# Side-chain replacements in an antibody against a lipocalin-like protein

The target is a lipocalin-like domain-containing protein from Cytophagia: MVKWQLIEMAGNMSDVPPQKGEDMSWQEYYTLQPDSTFTKVRKTDKKMVASGRYAFVKIEDEQYVEFTYDSPNEIIGSCYAEAKETLRLVNGKMFGTWQACDGPGLTYERVTVNCEE

The starting antibody Fv, with heavy (HC) and light (LC) chains each numbered sequentially: VH: EVQLQESGPSLVKPSQTLSLTCSVTGDSVKDILLSWIRKFPGNKLEYMGYIFIPGRTHYHPSLKSRISITRDTSKNQYYLQLNSVTTEDTATYYCASRPLSVWGAGTTVTVSS VL: DIVLTQSPATLSVTPGDSVSLSCRASQSVSNKLHWYQQKSHESPRLLIKYATTLESGIPSRFSGSGSGTDFTLSINSVETEDFGMYFCQQDYTSSLTFGGGTKLEIK

The predicted pose of the binder on its target:
């Protein structure tokens, strides 16, 4: 069981600094299970949960994780109306690719988790 | 800043393959979604398709049998190939990113015998 | 494909006039409707994104409104540099489409 915590939000505007911690517009994390399932939780003024399956993919010598959601939902951060996300894995961090189509730049960090919940 | 520049032939004969290059500076091709758009005589715009990380493509249905969009990460370039062209493919071709906020200058291609 | 219908096809105005350009979608595109300007011999320039958000560097005389199927680009007090073509574009689906354009010309 691996948890990825959202730690930074960046916009596409050059003179707007990235948001971090409690200054972010929302809080968010993924929980990845050994059986290749995941959950994603986004916290705003309410808690939103979505789930699906994940897979690791290597493309042009870079590592990615692809999340395929069970159904369309409002917390999917991807280009266009897709129920799929592709994030780049580098040095213990996971980077969203939604910013390629004018979404926010999202950075996640692996967190040590007590799997007892 | 991302900058885009199209290059390729200005004249192509019918039935040949049109091949265009989009050169990218200021960002890596790994980090952007790149689109091809063309403008016909008469000022009509057509979205042709895109390529996205991790190498996923989408093509306009009317072009799907003739179009190929690829990239070369070592050269920081994108490519458009359009097979079996006709005079109806005469247009100004643009590459654009983010997804259509940054545009190249465009290159005009005439298809004529 | 989602068809975007722009009207009028041509709009003749005098500098200083205020104008509105219409874009109507064949089905809802939510707020995924964007507006572009293209002058002669230039590339398209993004003006308004997500129906209402002014792109950085675009003069405040430009504004956008609408959602769903009916959208409007407004220009308060047209300036001489504003003449040219205006296009709406949707990216609600991955099959992006453009409207047919409105030509803004000097009267």
């Amino acid at each position: 069981m691996v948890k990825w915590q959202l730690i930074e939000m960046a916009g596409n505007m050059s003179d707007v600094p990235p948001q971090k911690g409690e200054d972010m517009s929302w809080q968010e994390y993924y929980t990845l299970q050994p059986d290749s399932t995941f959950t994603k939780v986004r916290k705003t003024d309410k808690k939103m949960v979505a789930s699906g399956r994940y897979a690791f993919v290597k493309i042009e010598d870079e590592q990615y994780v692809e999340f395929t959601y069970d159904s369309p939902n409002e917390i999917i951060g991807s280009c266009y109306a897709e129920a799929k996300e592709t994030l780049r894995l580098v040095n213990g961090k996971m980077f969203g690719t939604w910013q390629a189509c004018d979404g926010p730049g999202l950075t996640y960090e692996r967190v040590t988790v007590n799997c007892e919940e | 800043e991302v900058q885009l520049q199209e290059s390729g032939p200005s004249l192509v004969k019918p039935s040949q393959t049109l091949s265009l290059t989009c050169s990218v500076t200021g960002d890596s091709v790994k980090d952007i979604l790149l689109s091809w758009i063309r403008k016909f005589p008469g000022n009509k715009l057509e979205y042709m398709g895109y390529i996205f990380i991790p190498g996923r493509t989408h093509y306009h249905p009317s072009l799907k049998s003739r179009i190929s969009i690829t990239r070369d990460t070592s050269k920081n370039q994108y490519y458009l190939q359009l097979n079996s062209v006709t005079t109806e493919d005469t247009a100004t071709y643009y590459c654009a990113s983010r997804p259509l906020s940054v545009w190249g200058a465009g290159t005009t291609v005439t298809v004529s015998s | 494909d989602i068809v975007l219908t722009q009207s009028p096809a041509t709009l003749s105005v005098t500098p200083g006039d205020s104008v509105s350009l219409s874009c109507r979608a064949s089905q809802s595109v939510s707020n995924k409707l964007h507006w572009y300007q293209q002058k002669s011999h230039e590339s398209p320039r993004l003006l308004i994104k997500y129906a209402t958000t002014l792109e950085s560097g675009i003069p405040s005389r430009f504004s956008g409104s609408g959602s769903g199927t009916d959208f409007t680009l407004s220009i308060n007090s047209v300036e001489t540099e504003d003449f040219g073509m205006y296009f709406c574009q949707q990216d609600y689906t991955s099959s992006l489409t453009f409207g047919g354009g409105t030509k803004l010309e000097i009267k």

All structures and effects on binding here are computational predictions, not measurements.

## HC Ile53Leu and LC Leu96Gln

HC Ile53 rests against target Thr97, and LC Leu96 against target Tyr80. What happens when they become leucine and glutamine, respectively?

Computed binding goes up, and this mutant becomes the current lead. HC Leu53 meets target Ile59 and Tyr64, while LC Gln96 has no lasting partner and other contacts with target Tyr80 fall away. Leucine may suit that hydrophobic patch, but neither replacement can take sole credit.

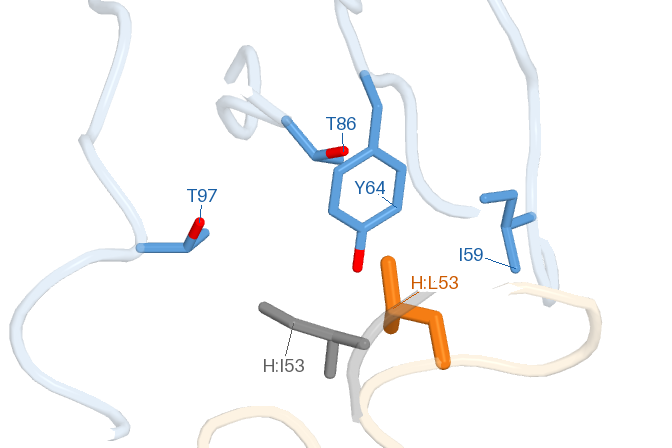
HC Ile53Leu, old side chain gray and new orange, with target Ile59, Tyr64, Thr86 and Thr97 in blue. In every panel, a dashed line is a polar contact in that particular model; only those that persist from model to model count as bonds in the text.

## HC Lys30Arg and LC Ser94Glu

HC Lys30 has no steady partner, and LC Ser94 grazes target Ala81 and Glu82. How do arginine and glutamate compare?

The calculation finds little difference, so the current lead stays. HC Arg30 forms a salt bridge with target Glu62. LC Glu94 hydrogen-bonds to the target's Ala81 backbone but sits near Glu82, where repulsion may cancel the gains.

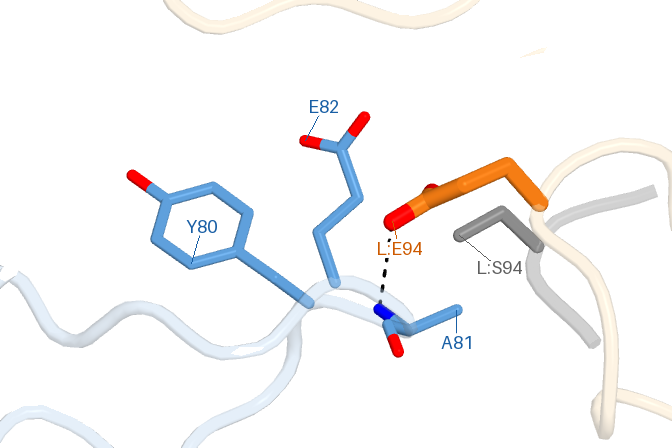
LC Ser94Glu beside target Tyr80, Ala81 and Glu82.

## HC Lys30Arg

What if the unengaged HC Lys30 becomes arginine on its own?

Computed binding is essentially unchanged, and lysine stays. This time the arginine lies near the like charge of target Arg88, without a salt bridge, suggesting that its pairing with target Glu62 is unreliable.

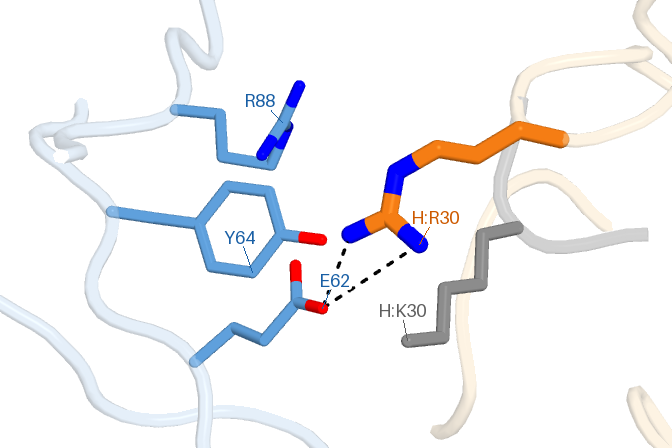
HC Lys30Arg with target Glu62, Tyr64 and Arg88.

## HC Leu53Val

HC Leu53 lies against target Ile59 and Tyr64. What does the shorter valine do here?

It is disfavored by the calculation and set aside. Valine touches target Tyr64, Thr86 and Thr97 but loses Ile59. Reaching that residue may matter more than the contacts gained elsewhere.

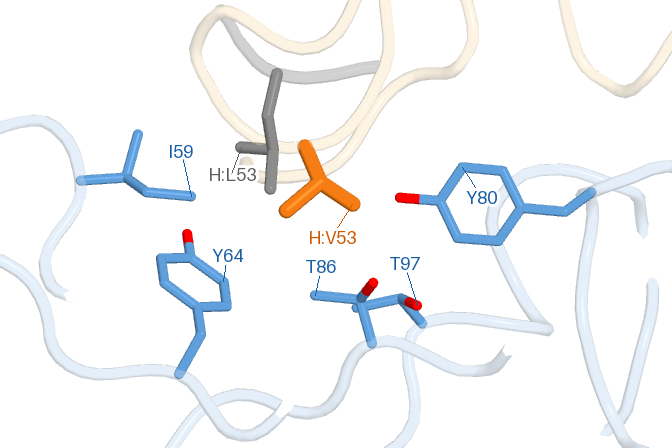
HC Leu53Val among target Ile59, Tyr64, Tyr80, Thr86 and Thr97.

## HC Ser101Arg

HC Ser101, in CDR-H3, makes no lasting contact with the target. What follows from putting arginine there?

The replacement is expected to help and joins the current lead. HC Arg101 forms a salt bridge with target Asp102, which gives up its pairing with LC Lys49. HC Arg98 also engages that aspartate and the target's Gln99 backbone. A long, positive side chain probably suits this acidic spot better than serine can.

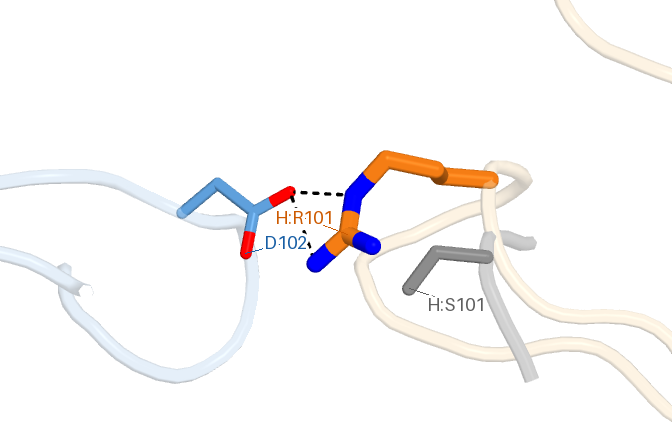
HC Ser101Arg with target Asp102.

## HC Tyr50Val

HC Tyr50, in CDR-H2, only brushes target Tyr80. Does exchanging its ring for valine matter?

Computed binding goes down sharply, so tyrosine stays. Valine still brushes target Tyr80, but the antibody shifts: HC Phe52 leaves target Thr86 and Thr97, and HC Leu53 leaves target Ile59. The ring may brace the loop that presents these neighbors.

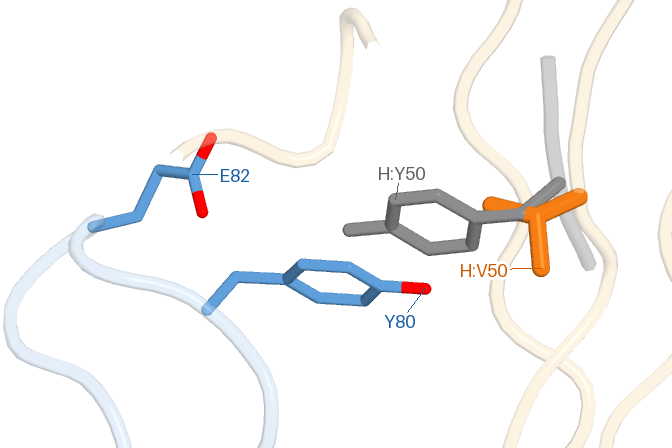
HC Tyr50Val near target Tyr80 and Glu82.

## HC Lys30Arg and HC Leu53Val

In the current lead, HC Lys30 pairs with target Glu62, while HC Leu53 touches target Ile59 and Tyr64. How do arginine and valine fare together?

This mutant is computed to be strongly unfavorable and is dropped. Arginine keeps the salt bridge but approaches target Arg88. Valine retains target Tyr64 and gains a backbone hydrogen bond to Tyr80, yet loses Ile59. The earlier single replacements point to valine as the likelier cause.

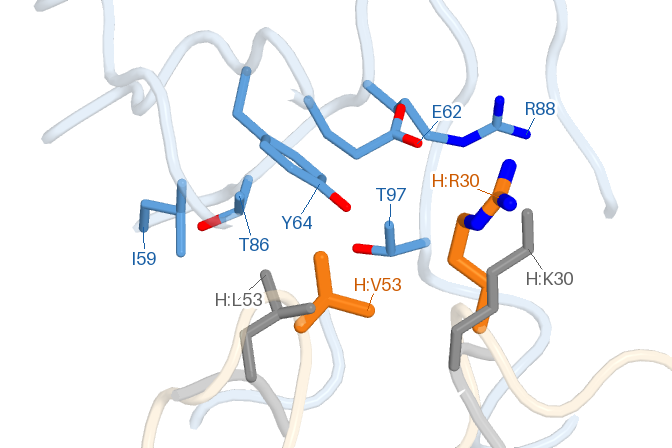
HC Leu53Val and HC Lys30Arg with target Ile59, Glu62, Tyr64 and Arg88.

## HC Tyr50Val and HC Leu53Val

HC Tyr50 skims target Tyr80, and HC Leu53 leans on target Ile59 and Tyr64. What if both become valine?

The calculation disfavors the pair, and the current lead stands. The antibody shifts, leaving HC Val53 against target Thr97 and pulling HC Phe52 off target Thr86 and Thr97. Shrinking both side chains seems to disturb the fit of CDR-H2.

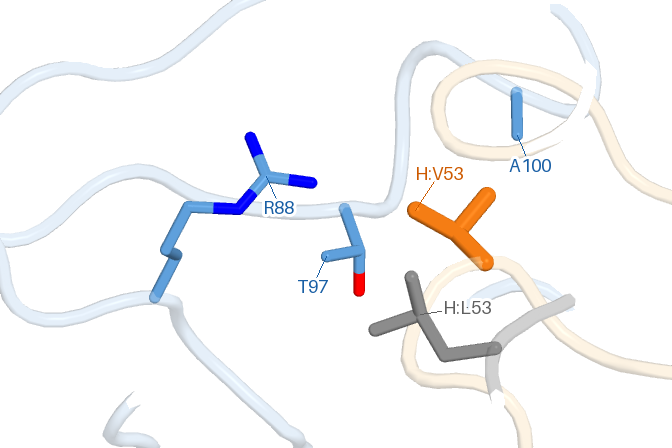
HC Leu53Val with target Arg88, Thr97 and Ala100, the old binder laid onto the new pose.

## HC Pro54Lys

HC Pro54 sits against target Ile59 and Glu60. How does a lysine fare beside that acidic residue?

It is expected to hurt badly and is not kept. The prediction cannot place this mutant reliably, so no contacts explain the result. Proline's rigid ring may hold CDR-H2 in a shape that flexible lysine cannot maintain.

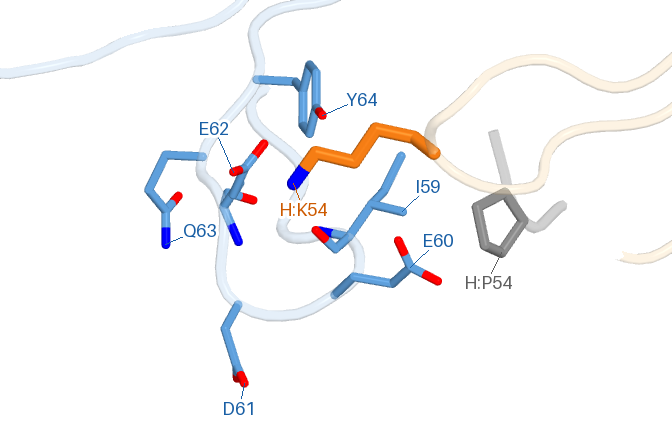
HC Pro54Lys laid onto the earlier design's pose, beside target Ile59 through Tyr64.

## HC Asp31Glu

HC Asp31, in CDR-H1, forms a salt bridge with target Arg88. Does the same charge on a longer side chain make a difference?

Glutamate is favored by the calculation and enters the current lead. The bridge persists, while HC Arg98 trades its hydrogen bond to the target's Gln99 backbone for a salt bridge with target Asp102. The extra reach may let these charges pair more comfortably.

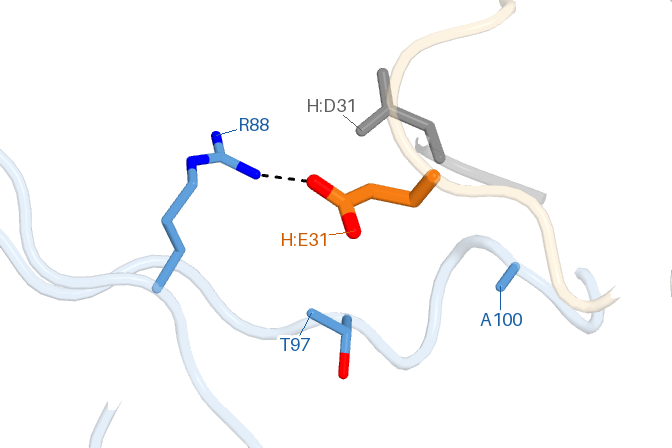
HC Asp31Glu with target Arg88, Thr97 and Ala100.

## HC Tyr50Val

HC Tyr50 still makes only glancing contact with target Tyr80. With HC Glu31 in place, what does valine do?

Computed binding goes down steeply, and the mutant is discarded. Valine has no steady partner, HC Phe52 again loses target Thr86 and Thr97, and HC Leu53 loses target Ile59. The repetition supports a bracing role for tyrosine.

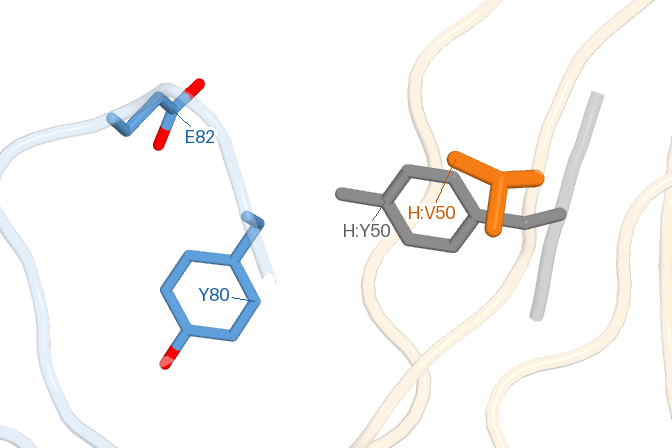
HC Tyr50Val alongside target Tyr80 and Glu82.

## HC Lys30Arg

HC Lys30 now lacks a stable target contact. What does arginine bring in this setting?

The calculation is about neutral, so lysine remains. Arginine finds no lasting partner either, which suggests that either positive side chain serves equally well.

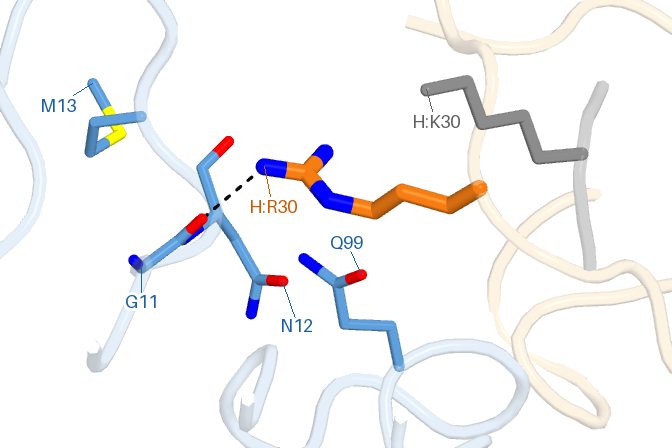
HC Lys30Arg with target Gly11, Asn12, Met13 and Gln99.

## HC Leu53Val

HC Leu53 still nestles against target Ile59 and Tyr64. How does valine alone compare now that HC Glu31 and HC Arg101 are present?

It is strongly disfavored by the calculation, and leucine stays. Valine contacts target Tyr64, Thr86 and Thr97, with a backbone hydrogen bond to Tyr80. Every valine tried here misses target Ile59, making lost reach the likely cost.

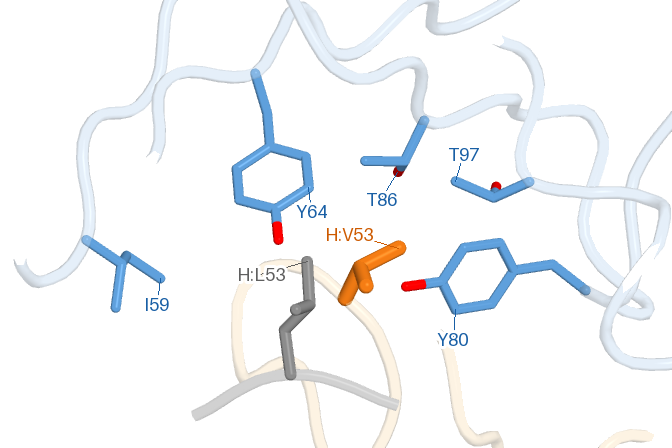
HC Leu53Val beside target Ile59, Tyr64, Tyr80, Thr86 and Thr97.

## HC Pro99Asn

HC Pro99, in CDR-H3, rests on target Cys101. What comes of a polar asparagine here?

The replacement is computed to be unfavorable and is left out. Asparagine keeps that contact and hydrogen-bonds to the cysteine's backbone, but HC Arg98 loses target Asp102 and HC Phe52 loses target Thr86. Proline's restraint on the loop may be worth more than the new bond.

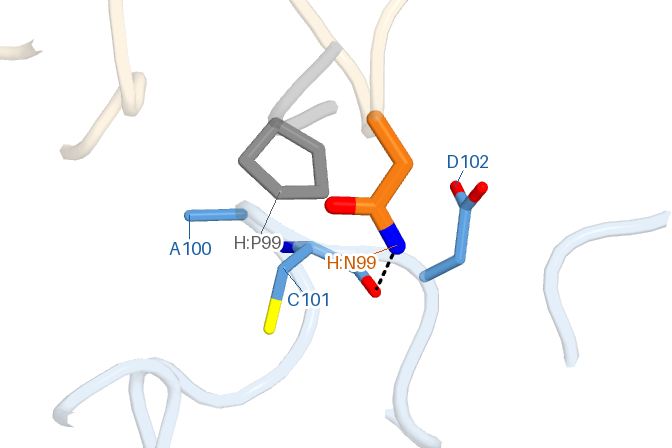
HC Pro99Asn with target Ala100, Cys101 and Asp102.

## HC Pro99Thr

And if HC Pro99, still against target Cys101, becomes the branched threonine?

This is expected to hurt greatly, so proline remains. Threonine touches target Cys101 and Asp102 and hydrogen-bonds to the latter, but HC Phe52 loses target Thr86 and LC Ser94 loses target Glu82. Here too, a less constrained loop may unsettle the wider interface.

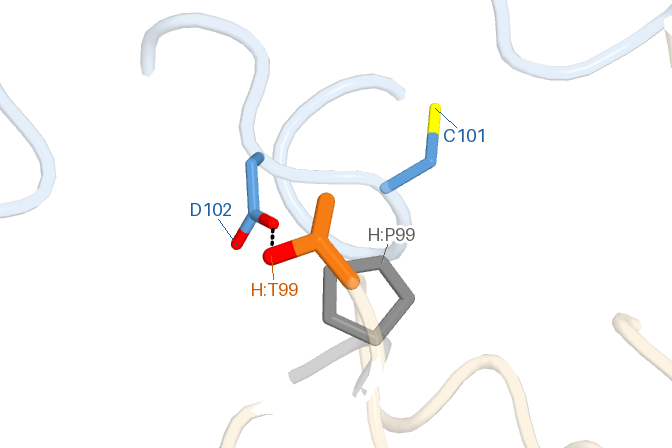
HC Pro99Thr with target Cys101 and Asp102, the old binder laid onto the new pose.

## HC Asp31Glu, HC Ile53Leu, HC Ser101Arg and LC Leu96Gln

The best design overall carries these replacements. The calculation strongly favors it over the start and predicts its interface with confidence.

Its sequence is: VH: EVQLQESGPSLVKPSQTLSLTCSVTGDSVKEILLSWIRKFPGNKLEYMGYIFLPGRTHYHPSLKSRISITRDTSKNQYYLQLNSVTTEDTATYYCASRPLRVWGAGTTVTVSS VL: DIVLTQSPATLSVTPGDSVSLSCRASQSVSNKLHWYQQKSHESPRLLIKYATTLESGIPSRFSGSGSGTDFTLSINSVETEDFGMYFCQQDYTSSQTFGGGTKLEIK

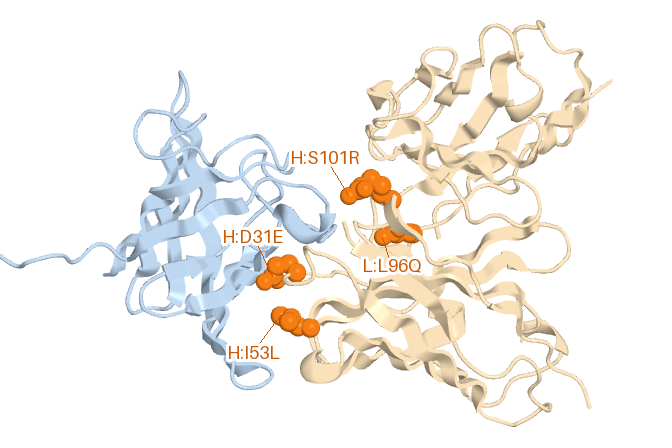
The whole final complex, target pale blue and binder pale orange, with side chains that differ from the start as orange spheres.

What, then, does this target want? The predictions favor a hydrophobic CDR-H2: aromatic HC Phe52 against target Tyr80, Thr86 and Thr97, HC Leu53 reaching target Ile59 and Tyr64, and rigid HC Pro54 beside target Ile59 and Glu60. In CDR-H3, they favor HC Pro99 against target Cys101.

Around these, they favor complementary charges on long side chains. HC Glu31 meets target Arg88, HC Arg56 and Arg71 meet target Glu66 and Glu60, respectively, and HC Arg98 and Arg101 share target Asp102. Of these charged positions, only HC 31 and 101 are tested directly.

They disfavor shortening HC Leu53 to valine, trading either proline for the polar or charged residues tried, and reducing HC Tyr50 to valine, however lightly its ring touches the target. An added hydrogen bond is not expected to repay the loss of a well-fitting loop.